# Nanobody variants against a polyketide cyclase / dehydrase and lipid transport protein

The target is a polyketide cyclase / dehydrase and lipid transport protein.

Target sequence: MHLPCVPRRLYCPCVPHLRPPADELEVTIRCQADPGLSVRLHSRHFPDEYGVGFSVEARADGLRAELPGVAVWVWDDAWLPDFIAQLAADHQGWTEERRWQTNHLAVRAVFHSRGHVALTWHLRPWVSRSDTWRASITTWLDAGQQMSRLAADLREFLPKP

Starting nanobody sequence: EVQLVESGGGVVQPGGSLRLSCAASGFTGSIEVSYWYRQAAGIERELIASITSGGSTAYVDSVKGRFTISRDNSENTMYLQMNSLRAEDTGLYYCASFIEPADSPPGELYKYWGQGTLVTVSS

All structures and effects on binding are computed rather than measured, and reflect how a predictive model judges the interface.

## 1. T57->F, P106->S and Y110->V

In the binder, T57 (CDR2) grazes target W75, P106 (CDR3) rests against target L67, and Y110 (CDR3) makes no lasting contact. This candidate is predicted to bind far worse, so the start remains the working design. No reliable pose emerges. Losing proline may loosen CDR3, but the three effects cannot be separated.

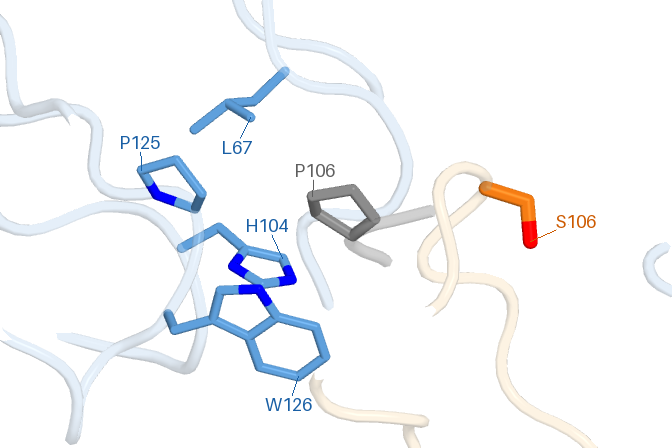
P106->S laid onto the earlier pose near target L67, H104, P125 and W126, with the old side chain gray, the new orange and target residues blue. Only one of the repeated predictions is pictured each time, with dashes for its possible hydrogen bonds; only those that persist from model to model count as bonds in the text.

## 2. A58->H

A58 in CDR2 lies against target W75. The modelled interface improves greatly, and H58 enters the working design. Histidine meets the same tryptophan, and its ring probably covers more of the indole than a methyl group can.

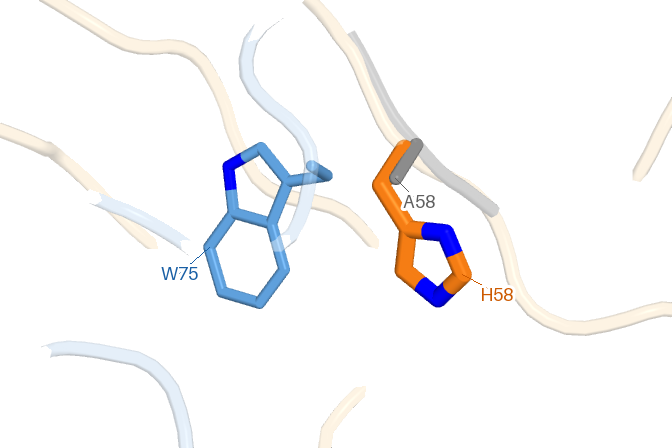
A58->H beside target W75.

## 3. S50->Y

S50 in CDR2 touches and hydrogen-bonds to target W75. The candidate underperforms in silico and is dropped. The new tyrosine contacts target Y50 and W75 without the hydrogen bond, and may be too bulky for this site.

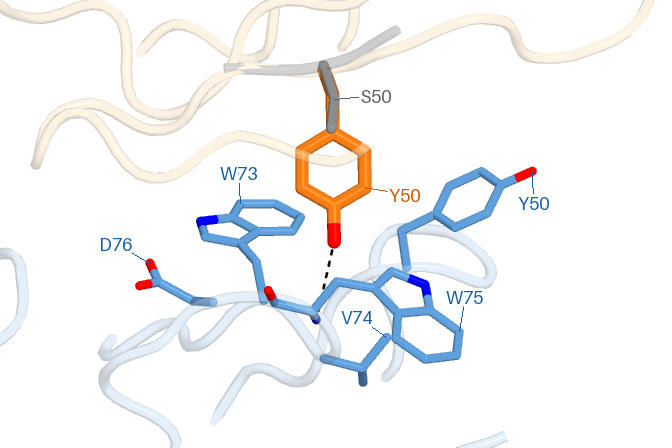
Binder S50->Y among target Y50, W73, W75 and D76.

## 4. S56->T

S56 in CDR2 sits against target D76 and hydrogen-bonds to the backbone of target D77. Predicted binding is essentially unchanged, and serine stays. Threonine contacts target W75 and D76, while the binder's A102 backbone gains a hydrogen bond to target R129. These gains may offset the lost D77 bond.

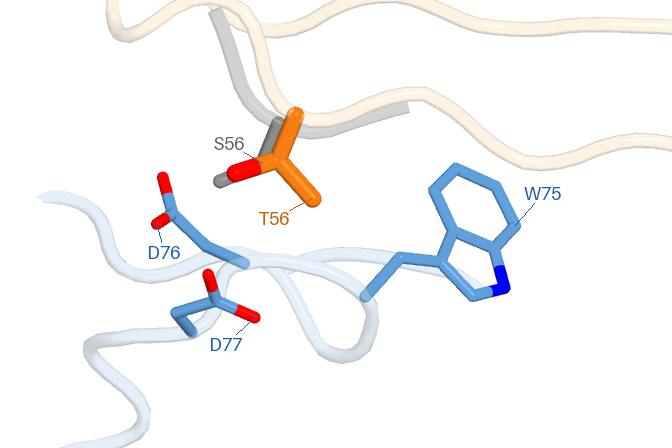
S56->T near target W75, D76 and D77.

## 5. S56->D

The same serine, which contacts target D76 and D77, becomes aspartate. The modelled interaction gets weaker, and the substitution is set aside. The backbone hydrogen bond survives, but the new carboxylate lies close to both target aspartates, making charge repulsion the likely cost.

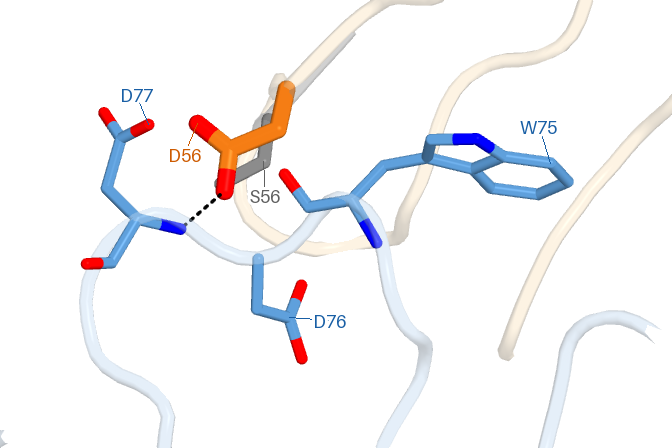
S56->D near target W75, D76 and D77.

## 6. E100->Y

E100 in CDR3 leans on target H104 and hydrogen-bonds to it. The candidate performs comparably in silico, so glutamate remains. Tyrosine still touches H104 and bonds to the backbone of target G69. Binder I31 and E32 gain hydrogen bonds to target N103, but losses include the salt bridge from binder K111 to target D48, suggesting an even trade.

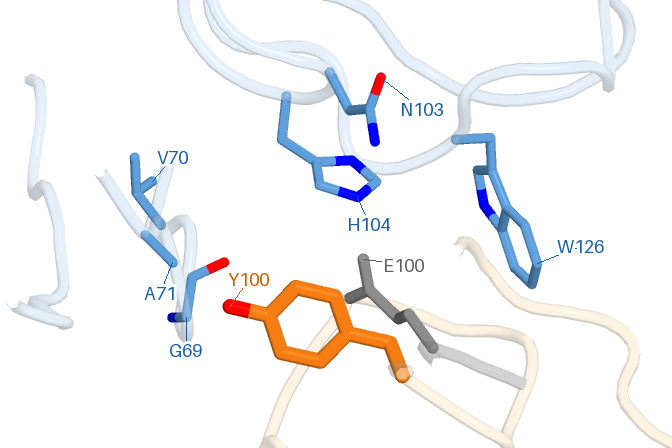
E100->Y near target G69, N103, H104 and W126.

## 7. S104->T

S104 in CDR3 only brushes target W126. The modelled interface holds steady, and serine is retained. Threonine is equally peripheral, so its extra methyl group probably finds little to bury against.

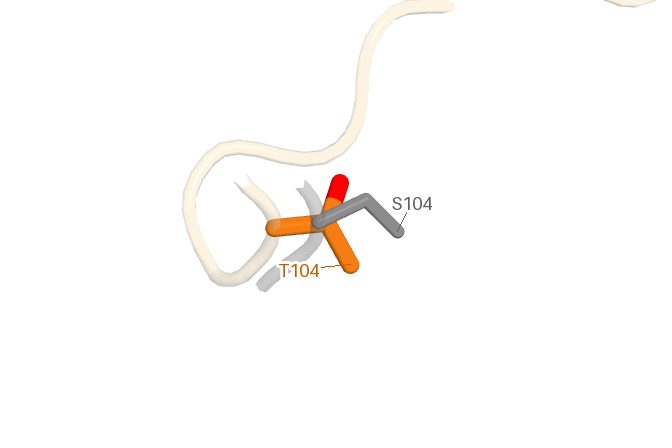
S104->T, with no target residue close enough to draw.

## 8. F98->D

F98 in CDR3 nestles against target P47, D48 and W73. The substitution is predicted to diminish binding sharply and is discarded. The complex cannot be placed with confidence. Aspartate plausibly both removes aromatic packing and brings negative charge toward target D48.

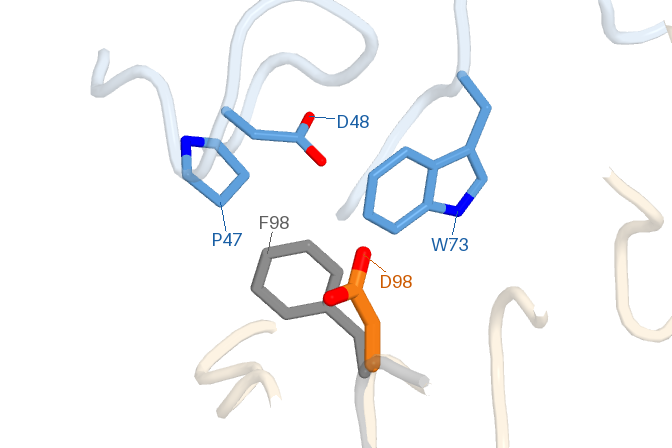
F98->D laid onto the earlier pose beside target P47, D48 and W73.

## 9. S50->V

Binder S50, hydrogen-bonded to target W75, now becomes valine. The modelled interaction is about as strong as before, and serine stays. Valine keeps the W75 contact without the bond, while a few contacts shift elsewhere. The bond thus seems dispensable, pointing to size as tyrosine's drawback.

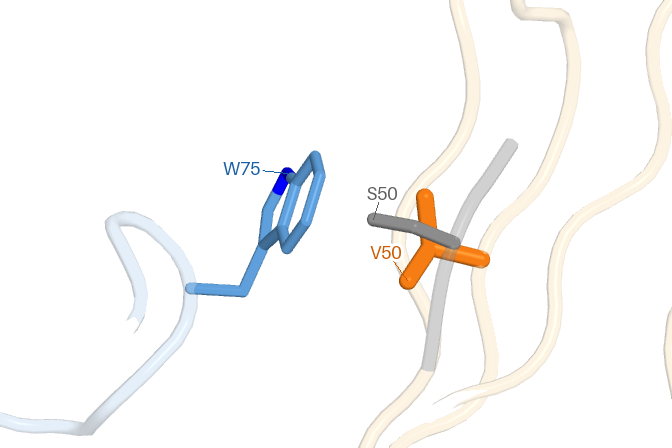
S50->V beside target W75.

## 10. G29->D, E32->D and S56->G

In CDR1, G29 has no stable contact and E32 skims target W73 and N103. In CDR2, S56 meets target D76 and D77. The candidate outperforms the working design in silico and replaces it.

Binder D29 lies against target W126 and V127 and hydrogen-bonds to the backbone of target V127, S128 and R129. Binder D32 contacts target W73 and, like binder S53, bonds to target N103, while G56 makes little contact. The newly engaged target loop could explain the gain, although this candidate isolates no single substitution.

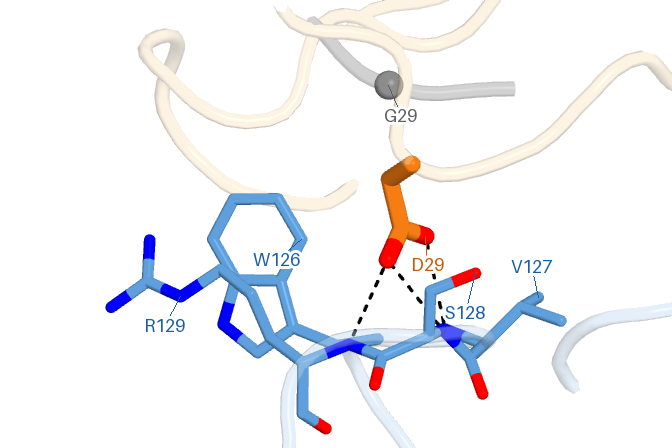
G29->D beside target W126, V127, S128 and R129.

## 11. F98->H

Binder F98 still sits against target P47, D48 and W73. With histidine, the modelled interface deteriorates, so phenylalanine is kept. Histidine touches P47 and W73 and hydrogen-bonds to D48, while binder D29 loses some of its loop contacts. A smaller, more polar ring probably suits this partly nonpolar patch less well, despite the added bond.

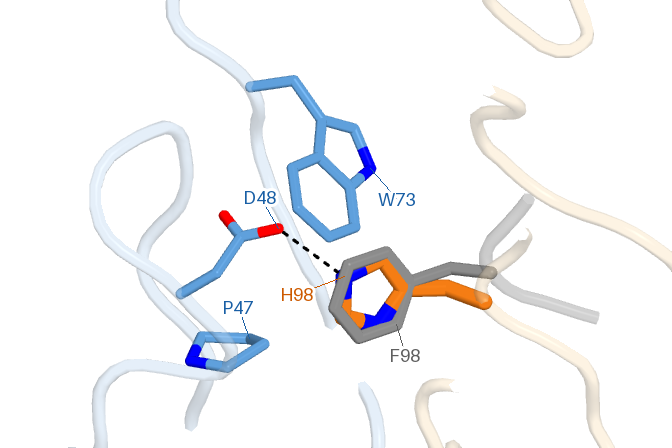
F98->H beside target P47, D48 and W73.

## 12. P106->T

In the working design, P106 of CDR3 rests on target P125 and W126. The candidate is predicted to bind worse and is not kept. Threonine retains only P125, and binder D29 and L109 lose packing against target V127 and W73, respectively. Proline may supply both a surface for W126 and a restraint on loop shape.

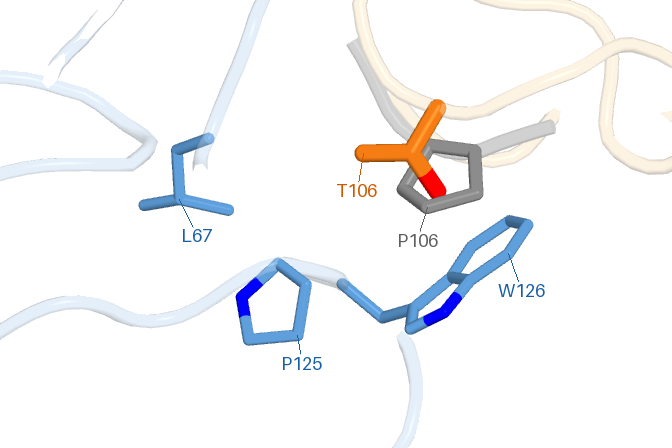
P106->T near target L67, P125 and W126.

## 13. G54->R

G54 in CDR2 scarcely reaches target D77. Predicted binding stays level, and glycine remains. Arginine forms a salt bridge with target D76, touches target T102 and hydrogen-bonds to target N103. The cost of ordering and desolvating a long side chain, with packing lost at binder D29 and L109, may cancel these gains.

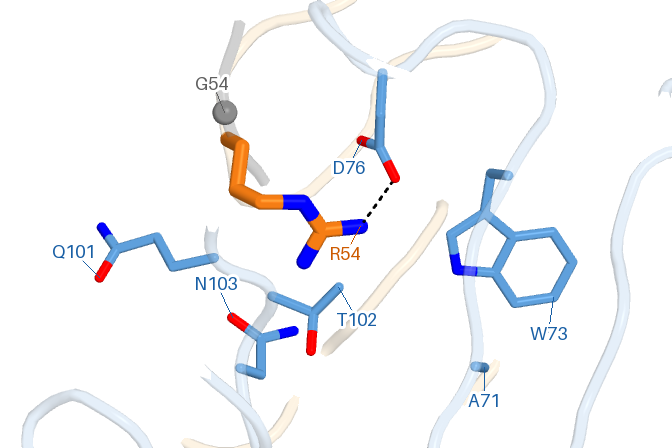
G54->R near target W73, D76, T102 and N103.

## 14. F98->Y

Binder F98, seated against target P47, D48 and W73, gains a hydroxyl. In silico the candidate roughly matches the working design, which stands. Tyrosine preserves those contacts and adds a hydrogen bond to the P47 backbone. The six-membered aromatic ring therefore appears to matter more than an extra polar contact.

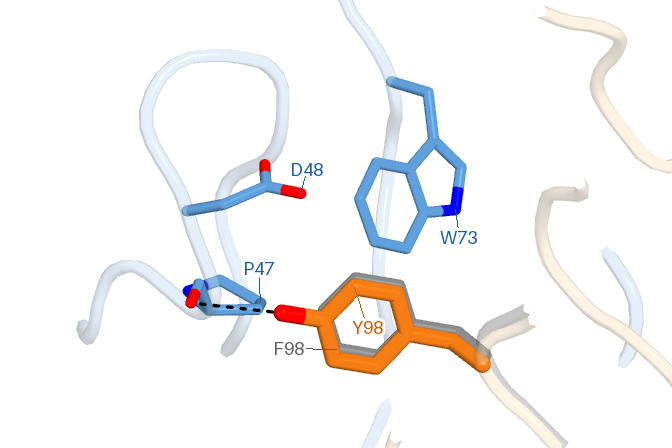
F98->Y beside target P47, D48 and W73.

## 15. D29->Y

D29 in CDR1 engages the target loop from W126 to R129. The modelled interaction weakens, and aspartate is retained. Tyrosine only grazes that loop, the hydrogen bonds disappear, and binder S30 loses target V127. A short carboxylate likely fits the loop's backbone amides in a way that a large ring cannot.

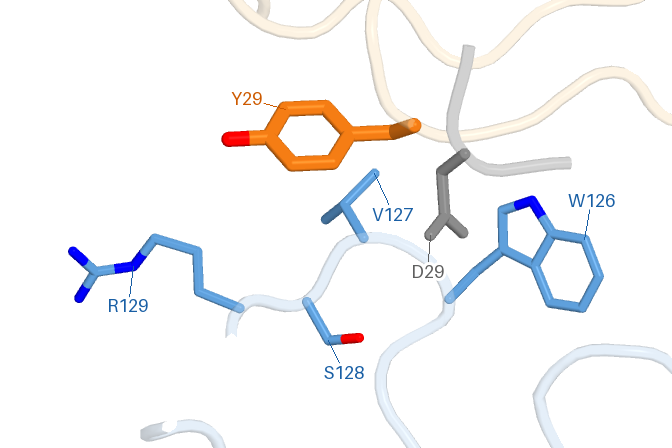
D29->Y beside target W126, V127, S128 and R129.

## 16. D32->N, Y35->K and A102->W

In CDR1, D32 contacts target W73 and N103, while Y35 hydrogen-bonds to target D48 and lies against target Y50 and W75. In CDR3, the A102 backbone bonds to target R129. The candidate underperforms severely in silico, and none of its substitutions is kept.

Binder N32 bonds to W73 instead of N103, and binder W102 adds packing against R129. Binder K35 forms a salt bridge with D48 but gives up the aromatic contacts. That loss is a plausible cause, though the substitutions are not tested separately.

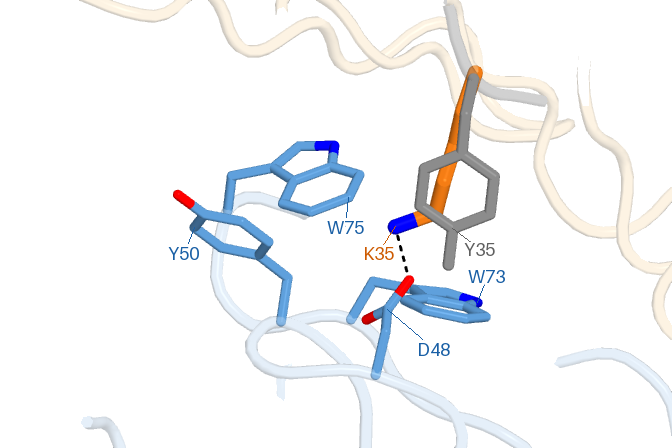
Y35->K near target D48, Y50, W73 and W75, with the old binder laid onto the new pose.

## 17. D32->E

D32 in CDR1 touches target W73 and hydrogen-bonds to target N103. Restoring glutamate is predicted to boost binding, and the substitution is adopted. Glutamate keeps both interactions and also lies against N103, probably through its longer reach, although binder L109 loses W73. The gain in candidate 10 therefore likely comes from G29->D, S56->G or both.

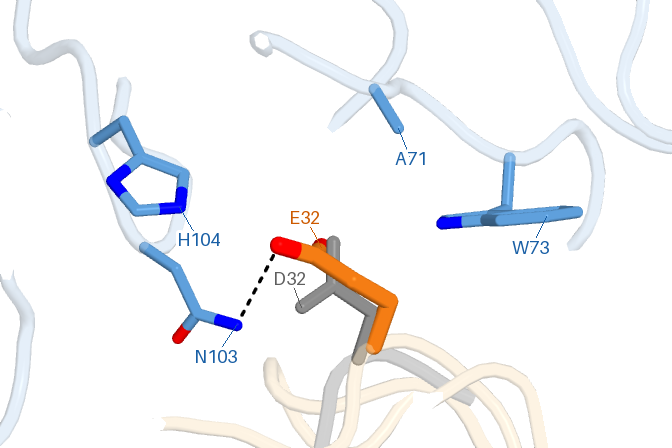
D32->E near target A71, W73, N103 and H104.

## What the predictions favor

Candidate 17 is the best design overall. It differs from the start by G29->D, S56->G and A58->H, and is predicted to bind far better, with a confidently modelled interface.

Final sequence: EVQLVESGGGVVQPGGSLRLSCAASGFTDSIEVSYWYRQAAGIERELIASITSGGGTHYVDSVKGRFTISRDNSENTMYLQMNSLRAEDTGLYYCASFIEPADSPPGELYKYWGQGTLVTVSS

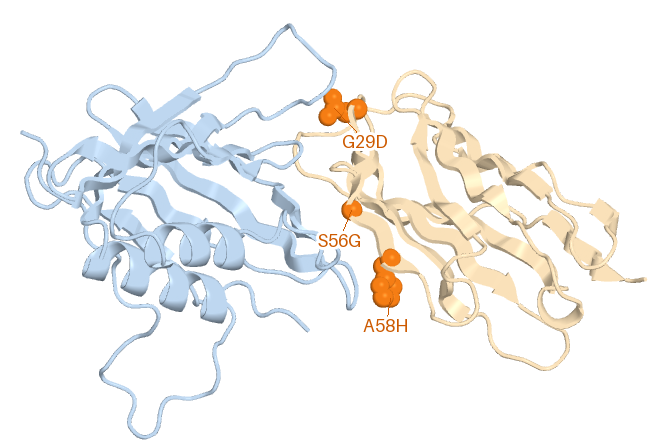
The final complex, with the target pale blue, the binder pale orange and side chains that differ from the start as orange spheres.

The predictions favor a binder that covers target W73 and W75, here using V33, Y35, S50, T52, H58 and F98. Binder position 58 does much better with histidine than alanine, position 98 prefers phenylalanine or tyrosine, and position 50 suits a compact serine or valine. Around this core, the favored binder residues are aspartate at 29 for the backbone near target V127 and S128, glutamate at 32 for target N103, and proline at 106 for target P125 and W126. Keeping binder Y35 is prudent, though that evidence comes from a combined change.

The predictions disfavor an acidic residue at binder position 56 or 98, where it would face target aspartates, as well as tyrosine at 29 or 50, histidine at 98 and threonine at 106. New polar contacts, such as those of binder R54 or Y98, do not by themselves ensure better predicted binding.